# Nanobody design against a yeast Hsp40

The target comes from a type II Hsp40 of Saccharomyces cerevisiae, a co-chaperone of Hsp70. The site spans helices and a connecting loop.

Target sequence: SVKETKLYDLLGVSPSANEQELKKGYRKAALKYHPDKPTGDTEKFKEISEAFEILNDPQKREIYDQYGLEAARSGGPSFGP

Starting nanobody (VHH) sequence: QVQLQESGGGLVQPGGSLRLSCAASGSISRFYTIGWYRQTPGNQRELVATIFNLDFINYADSLKGRFTISRENAENTVYLQMNSLKPEDTAIYYCKYLELDRNFDLYEYWGQGTQVTVSS

Co-folded model of the target and the binder:
């Protein structure tokens, strides 16, 4: 079981979501809350973006599922260029 | 920071085609969206097309089928192919990058715009 469901709820997906379901959920939420849309919400857009970065990375997702959001934030640094 | 340069605008007859390009300089390896917007005098900029960081695309409903957005993987360049142009497509076209940093702070970068004029 998972410690919390907040990030899954933000993407509108089940905690059991596979990679494809995560991407579909992210696409739907990102389009809805994009800052340039009438329904846009900059803070929601940031939250959804973070949710996807954590859940779409298997290592960060495992930390999130076991220990929650704060643990995933501290344990999952970006390795980008 | 990121600097954006649009090109490819100009004067075209109705029914014609243009291809706009937006070249970015600086660090763009972590963009969130890249898109094209357009503006006529007295109106707000309106969305034309956006590519998200997973390459899924959103178009303004009225432009779907006539305009195609694309990106060169190796060149930090985004294109807008505009076909079947109409006088109402006359506008200044801007590209925009939306970037999130590692703290998820949001940054917007706009180009200077390129004029597209479709003669009637």

Numbering is sequential along each chain, not by an antibody scheme. The target's site includes helical K23, Y26, R27, A30 and L31, the loop H34 to K37, and helical T42, F45, K46, S49, E50, F52 and E53.

None of these binders has been made or assayed: structures and outcomes alike are computed. Each trial swaps binder residues in the template, the best design so far, and is compared with it.

## Trial 1: F52D and F104V

If we make F52D and F104V, do we lose affinity?

Result: Yes, predicted affinity falls sharply. In the template, binder F52 in CDR2 rests on target A30, L31 and H34, and binder F104 in CDR3 lies along target S49, E50 and E53. The variant cannot be placed reliably. Losing both rings probably removes much of the packing, though neither swap can be singled out.

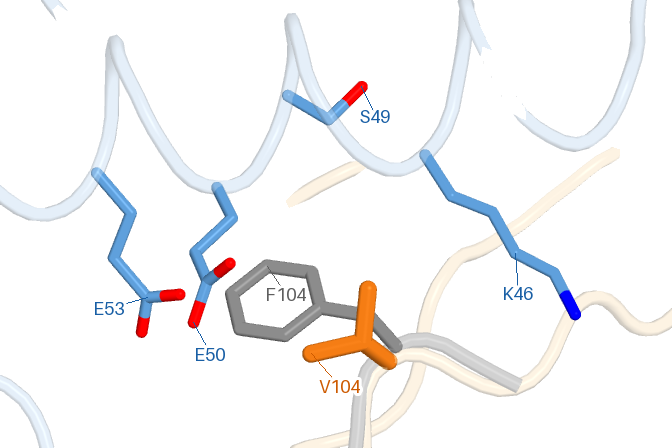
F104V, with the old side chain gray, the new one orange, and target K46, S49, E50 and E53 blue. Throughout, dashed lines are the polar contacts of just the one model drawn; the text goes by what most predictions agree on, which may be fewer bonds.

## Trial 2: F31M and N58D

Would you expect F31M with N58D to destabilise the complex?

Result: No, the modelled complex is stabilised. In CDR1, binder F31 has no consistent partner, whereas M31 reaches target S49. In CDR2, D58 keeps the asparagine's contact with target L31 and adds a salt bridge to target K37. Either gain could be responsible, and both swaps enter the template.

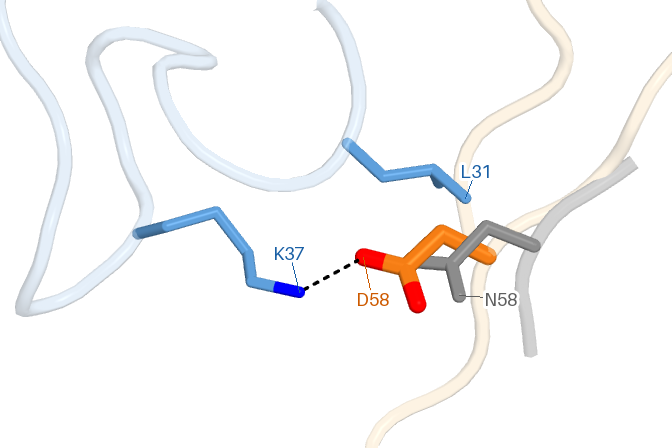
N58D beside target L31 and K37.

## Trial 3: F52L

Should we expect F52L to leave binding intact, or change it?

Result: Predicted binding changes for the worse. Leucine keeps target L31 but trades A30 and H34 for Y26, and the nanobody shifts. Binder F56 loses target R27 and L31, and binder D58 loses L31 too, while binder Y59 and D61 pick up target R27 and K37, respectively. Hydrophobicity alone seems a poor substitute for the ring.

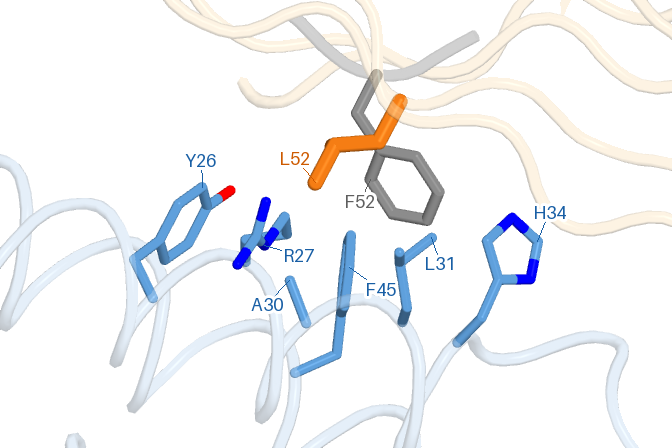
F52L among target Y26, A30, L31 and H34.

## Trial 4: L98G and F104R

True or false: L98G with F104R strengthens binding.

Result: False; predicted binding gets much weaker. No dependable arrangement of the complex emerges. Glycine removes the CDR3 side chain that meets target H34 and P35, while arginine puts a flexible, charged chain in place of the ring beside target E50 and E53. Any attraction to those glutamates appears insufficient to rescue the pair.

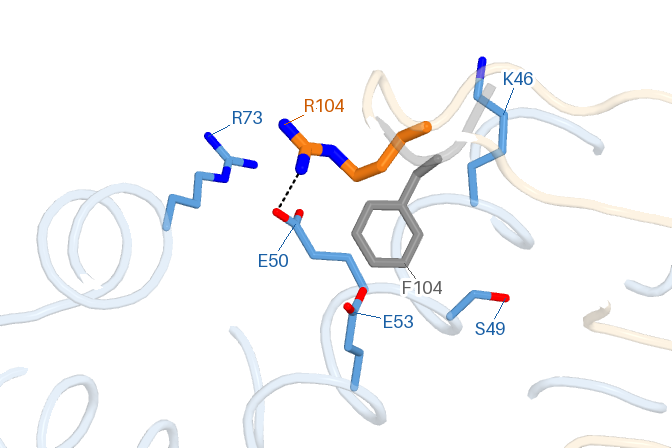
F104R near target K46, S49, E50 and E53.

## Trial 5: F104N and D105I

In the computational model, do F104N and D105I tighten or loosen the complex?

Result: They loosen the modelled complex. Where phenylalanine covers target S49, E50 and E53, the smaller, polar asparagine only grazes K46 and E50. Binder D105 just brushes target K46, and isoleucine finds no lasting contact. The missing ring is the likelier cause, although the swaps are not tested apart.

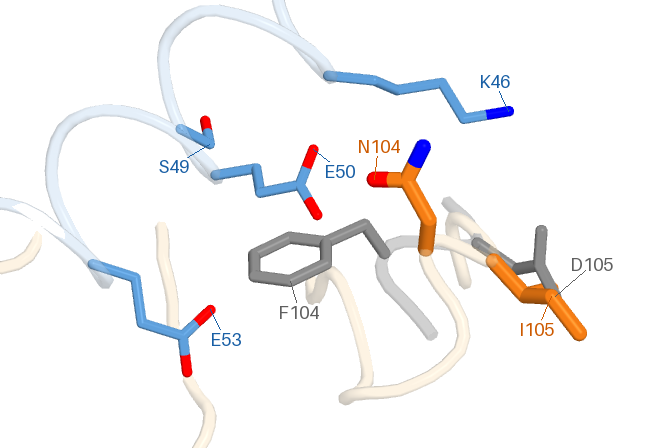
F104N and D105I with target K46, S49, E50 and E53.

## Trial 6: F52R and D58E

Do we lose affinity if we make F52R and D58E?

Result: Yes, the predicted loss is large. Arginine brings charge to the position facing nonpolar target A30 and L31, and glutamate lengthens the side chain paired with target K37. Either could disturb CDR2, but the variant's placement is too uncertain to read its contacts.

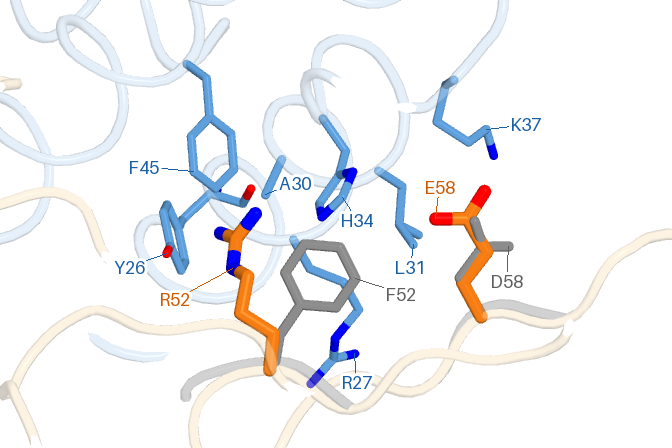
F52R and D58E overlaid on the template's pose, near target A30, L31, H34 and K37.

## Trial 7: F104W

Would you expect F104W to destabilise the complex?

Result: No, predicted stability stays about the same. Tryptophan covers target S49, E50 and E53 just as phenylalanine does. This stretch of helix seems to accept either flat aromatic face, with no reward for the extra size. The template keeps F104.

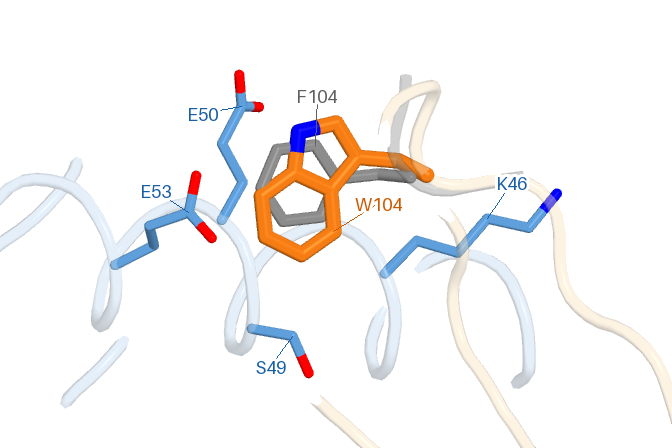
F104W alongside target S49, E50 and E53.

## Trial 8: L98I

Should we expect L98I to leave binding intact, or change it?

Result: It leaves predicted binding essentially intact. Both isomers sit against target H34 and P35, and binder N53 picks up packing against target Y26. Moving the branch point of this nonpolar side chain seems to matter little, and L98 stays.

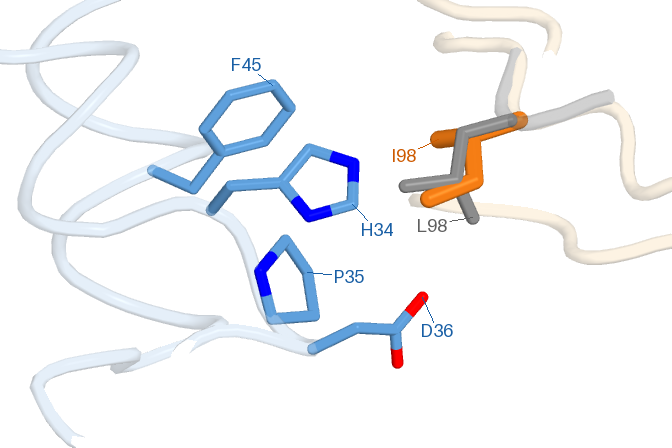
L98I beside target H34, P35, D36 and F45.

## Trial 9: D55G and E108S

True or false: D55G with E108S strengthens binding.

Result: True, predicted binding improves greatly. Binder E108 in CDR3 sits close to target D36, so neutral serine plausibly relieves repulsion between two acids, even without a regular contact of its own. Position 55 has no steady partner before or after, though glycine could let CDR2 bend differently, so credit cannot be assigned.

Elsewhere, binder F52 and L100 gain target F45, binder F52 and L98 lose their packing against target H34, and binder F56 leaves target L31. Both swaps join the template.

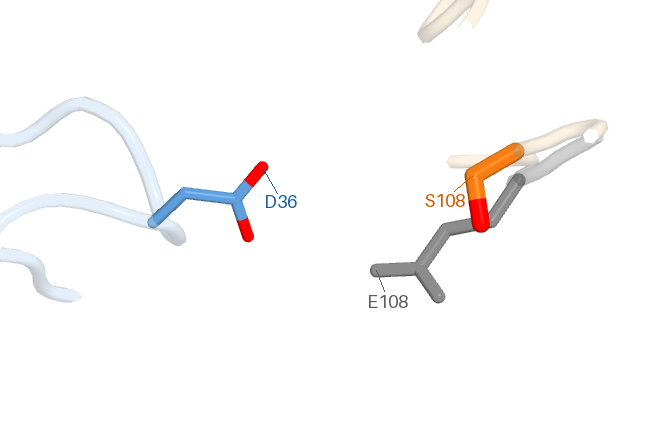
E108S near target D36.

## Trial 10: D58E

In the model, does D58E alone tighten or loosen the complex?

Result: It loosens the modelled complex considerably. Glutamate still touches target L31, but its salt bridge goes to target R27 instead of K37. Binder M31, T33 and F52 lose contacts with target S49, H34 and F45, respectively, while binder Y32 gains target Y26 and F45. One extra methylene apparently redirects the charge and unsettles the wider interface.

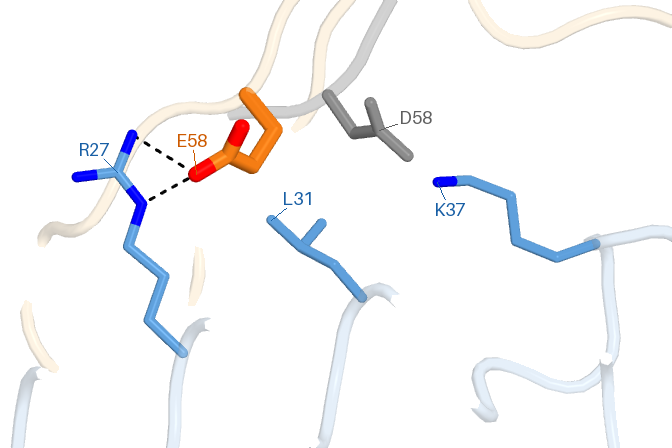
D58E with target R27, L31 and K37.

## Trial 11: F104L

If we make F104L, do we lose affinity?

Result: Yes, predicted affinity drops steeply. Of target S49, E50 and E53, leucine retains only E50, and the return of binder F52 to target H34 does not compensate. This single swap suggests that position 104 needs the breadth of a ring to span the helix surface.

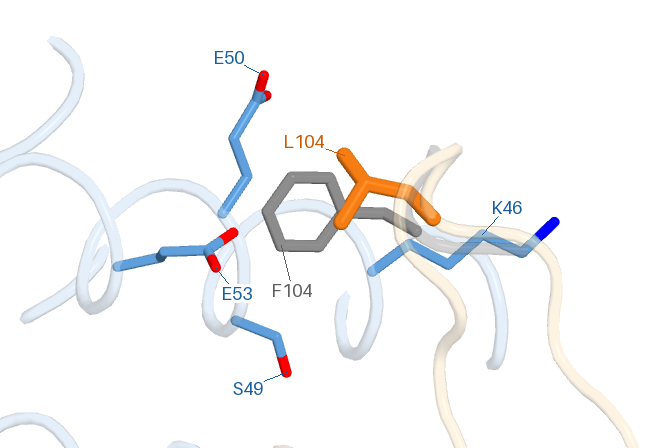
F104L beside target S49, E50 and E53.

## Trial 12: L54R and K96V

Would you expect L54R with K96V to destabilise the complex?

Result: Yes, it is predicted to be severely destabilised. In the template, binder L54 lies against the target's aromatic Y26 and F52, and binder K96 forms a salt bridge with target D36. The variant has no trustworthy bound position. Adding charge at a hydrophobic contact and removing it from an ion pair could each be costly.

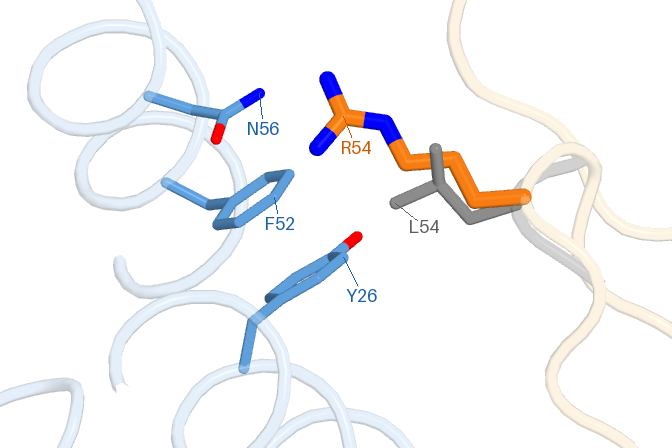
L54R superimposed on the template's pose, with target Y26, F52 and N56.

## Trial 13: T50F

Should we expect T50F to leave binding intact, or change it?

Result: Predicted binding changes for the better. Threonine in CDR2 only skims target H34, whereas phenylalanine contacts target L31, H34 and K37, probably filling unused space. Binder F52 also regains target H34, although binder D58 loses target L31 and binder L98 eases off target P35. T50F is carried forward.

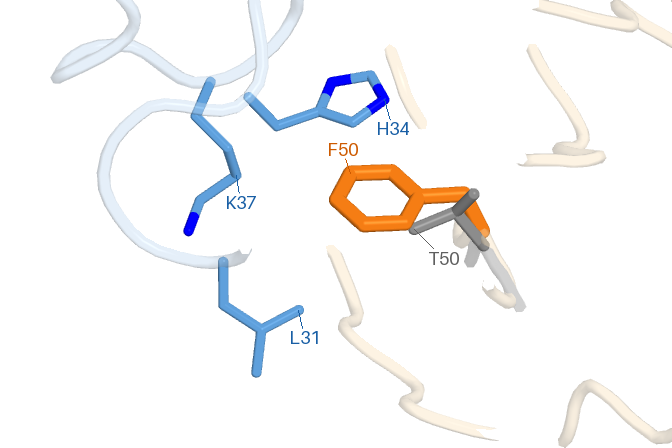
T50F among target L31, H34 and K37.

## Trial 14: F50H

True or false: F50H strengthens binding.

Result: False; computed binding is far weaker. Histidine holds target H34 but gives up L31 and K37, while binder D58 returns to target L31. A smaller, more polar ring seems ill matched to leucine and the hydrocarbon stem of lysine, so aromatic character alone appears insufficient.

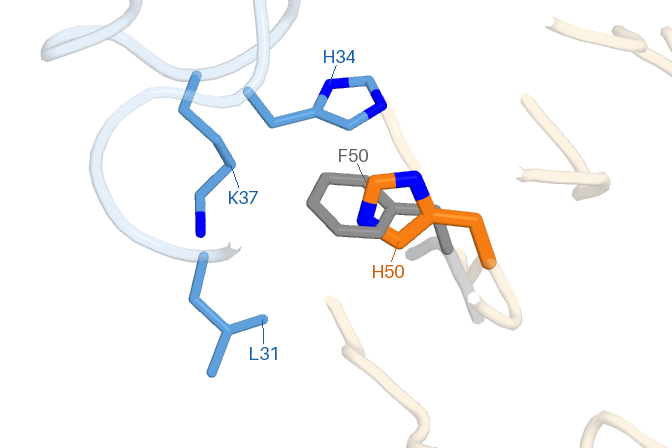
F50H facing target L31, H34 and K37.

## Trial 15: F104A and L106V

In the model, do F104A and L106V tighten or loosen the complex?

Result: They greatly loosen the modelled complex. Alanine abandons target S49, E50 and E53 and scarcely reaches K46. Valine keeps target T42 and K46 but loses F45, and the salt bridge from binder R30 to target E53 disappears. Binder L98 and L100 gain target P35 and K46, respectively, apparently too little to offset two shortened side chains.

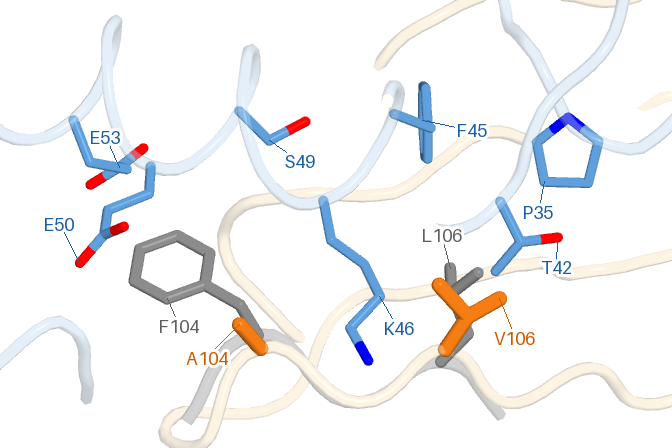
F104A and L106V near target T42, F45, K46, S49, E50 and E53.

## Trial 16: F56H and D58L

If we make F56H and D58L, do we lose affinity?

Result: Yes, predicted affinity falls a long way. Binder F56 spans target K23, Y26 and R27, but histidine keeps only R27. Leucine at 58 meets target L31 and cannot form the salt bridge to K37. Binder T33 and F50 also lose packing against target H34 and K37, respectively. Both swaps may contribute.

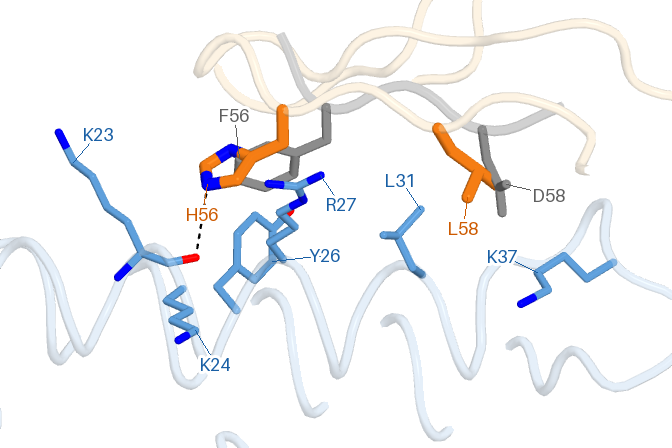
F56H and D58L with target K23, Y26, R27, L31 and K37.

## Trial 17: L98I

Would you expect L98I to destabilise the complex formed by the current template?

Result: No, computed stability is again about the same. Leucine now makes only glancing contact with target H34, P35, D36 and F45, and isoleucine brushes just H34 and D36. Binder L106 loses target K46 at no evident cost. The template retains L98.

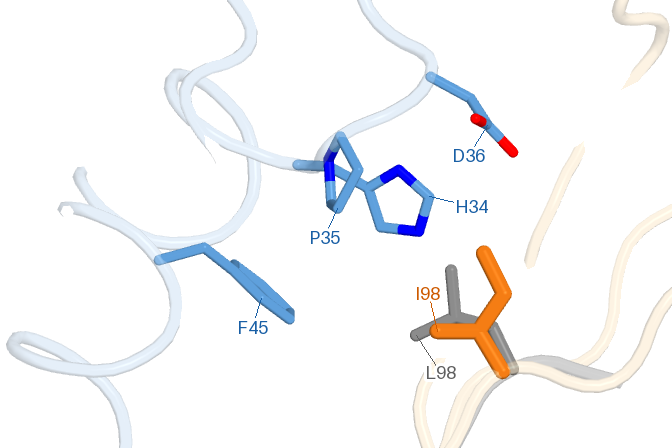
L98I near target H34, P35, D36 and F45.

## Trial 18: F52R and L100E

Should we expect F52R with L100E to leave binding intact, or change it?

Result: Predicted binding becomes much worse. In the template, binder F52 contacts target A30, L31, H34 and F45, and binder L100 also leans on F45. The variant cannot be positioned with confidence. Burying charges against this largely nonpolar surface is a plausible penalty, though each swap's share is unknown.

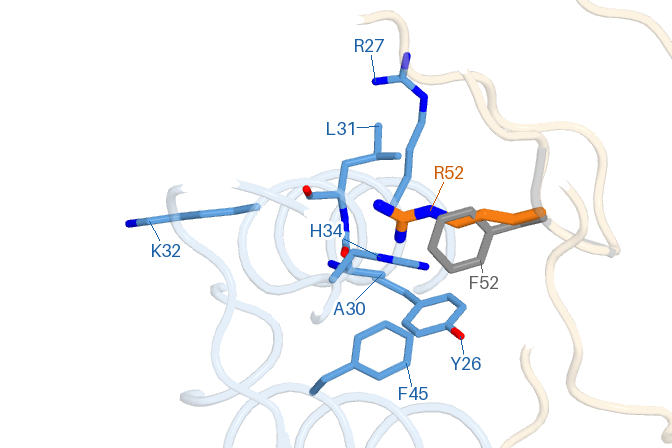
F52R laid onto the template's pose, among target A30, L31, H34 and F45.

## The best design

The best design carries F31M, T50F, D55G, N58D and E108S. It is predicted to bind far better than the starting nanobody, and its interface is modelled with confidence.

Final sequence: QVQLQESGGGLVQPGGSLRLSCAASGSISRMYTIGWYRQTPGNQRELVAFIFNLGFIDYADSLKGRFTISRENAENTVYLQMNSLKPEDTAIYYCKYLELDRNFDLYSYWGQGTQVTVSS

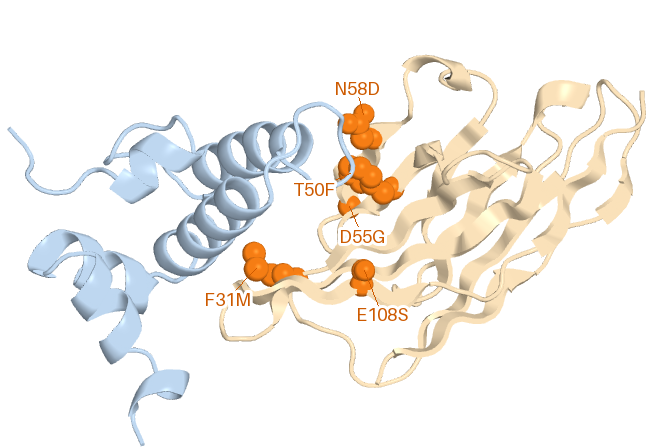
The whole final complex, with the target pale blue, the binder pale orange and side chains that differ from the start as orange spheres.

## What this target wants from a binder

The predictions favor broad aromatic side chains at three binder positions. Phenylalanine at 50 covers target L31, H34 and K37 and outperforms threonine and histidine. Phenylalanine at 52 meets target A30, L31, H34 and F45 and outperforms leucine. At 104, either phenylalanine or tryptophan spans target S49, E50 and E53.

Around them, binder L54 and F56 cover target Y26, and binder L100 and L106 cover target F45. Sizeable hydrophobic residues look preferable here, although these positions are only changed in paired swaps. Position 98 accepts leucine or isoleucine.

At the target's loop, the predictions favor matched charges: aspartate at binder 58 for target K37, probably lysine at 96 for target D36, and probably a neutral residue at 108, tested only alongside glycine at 55. Binder R30 pairs with target E53, and binder T33 and Y37 hydrogen-bond to target H34 and D36, though no trial swaps these three.

The models argue against shrinking the aromatic side chains, putting charges at the hydrophobic contacts, lengthening binder D58 to glutamate, or leaving an acid close to target D36.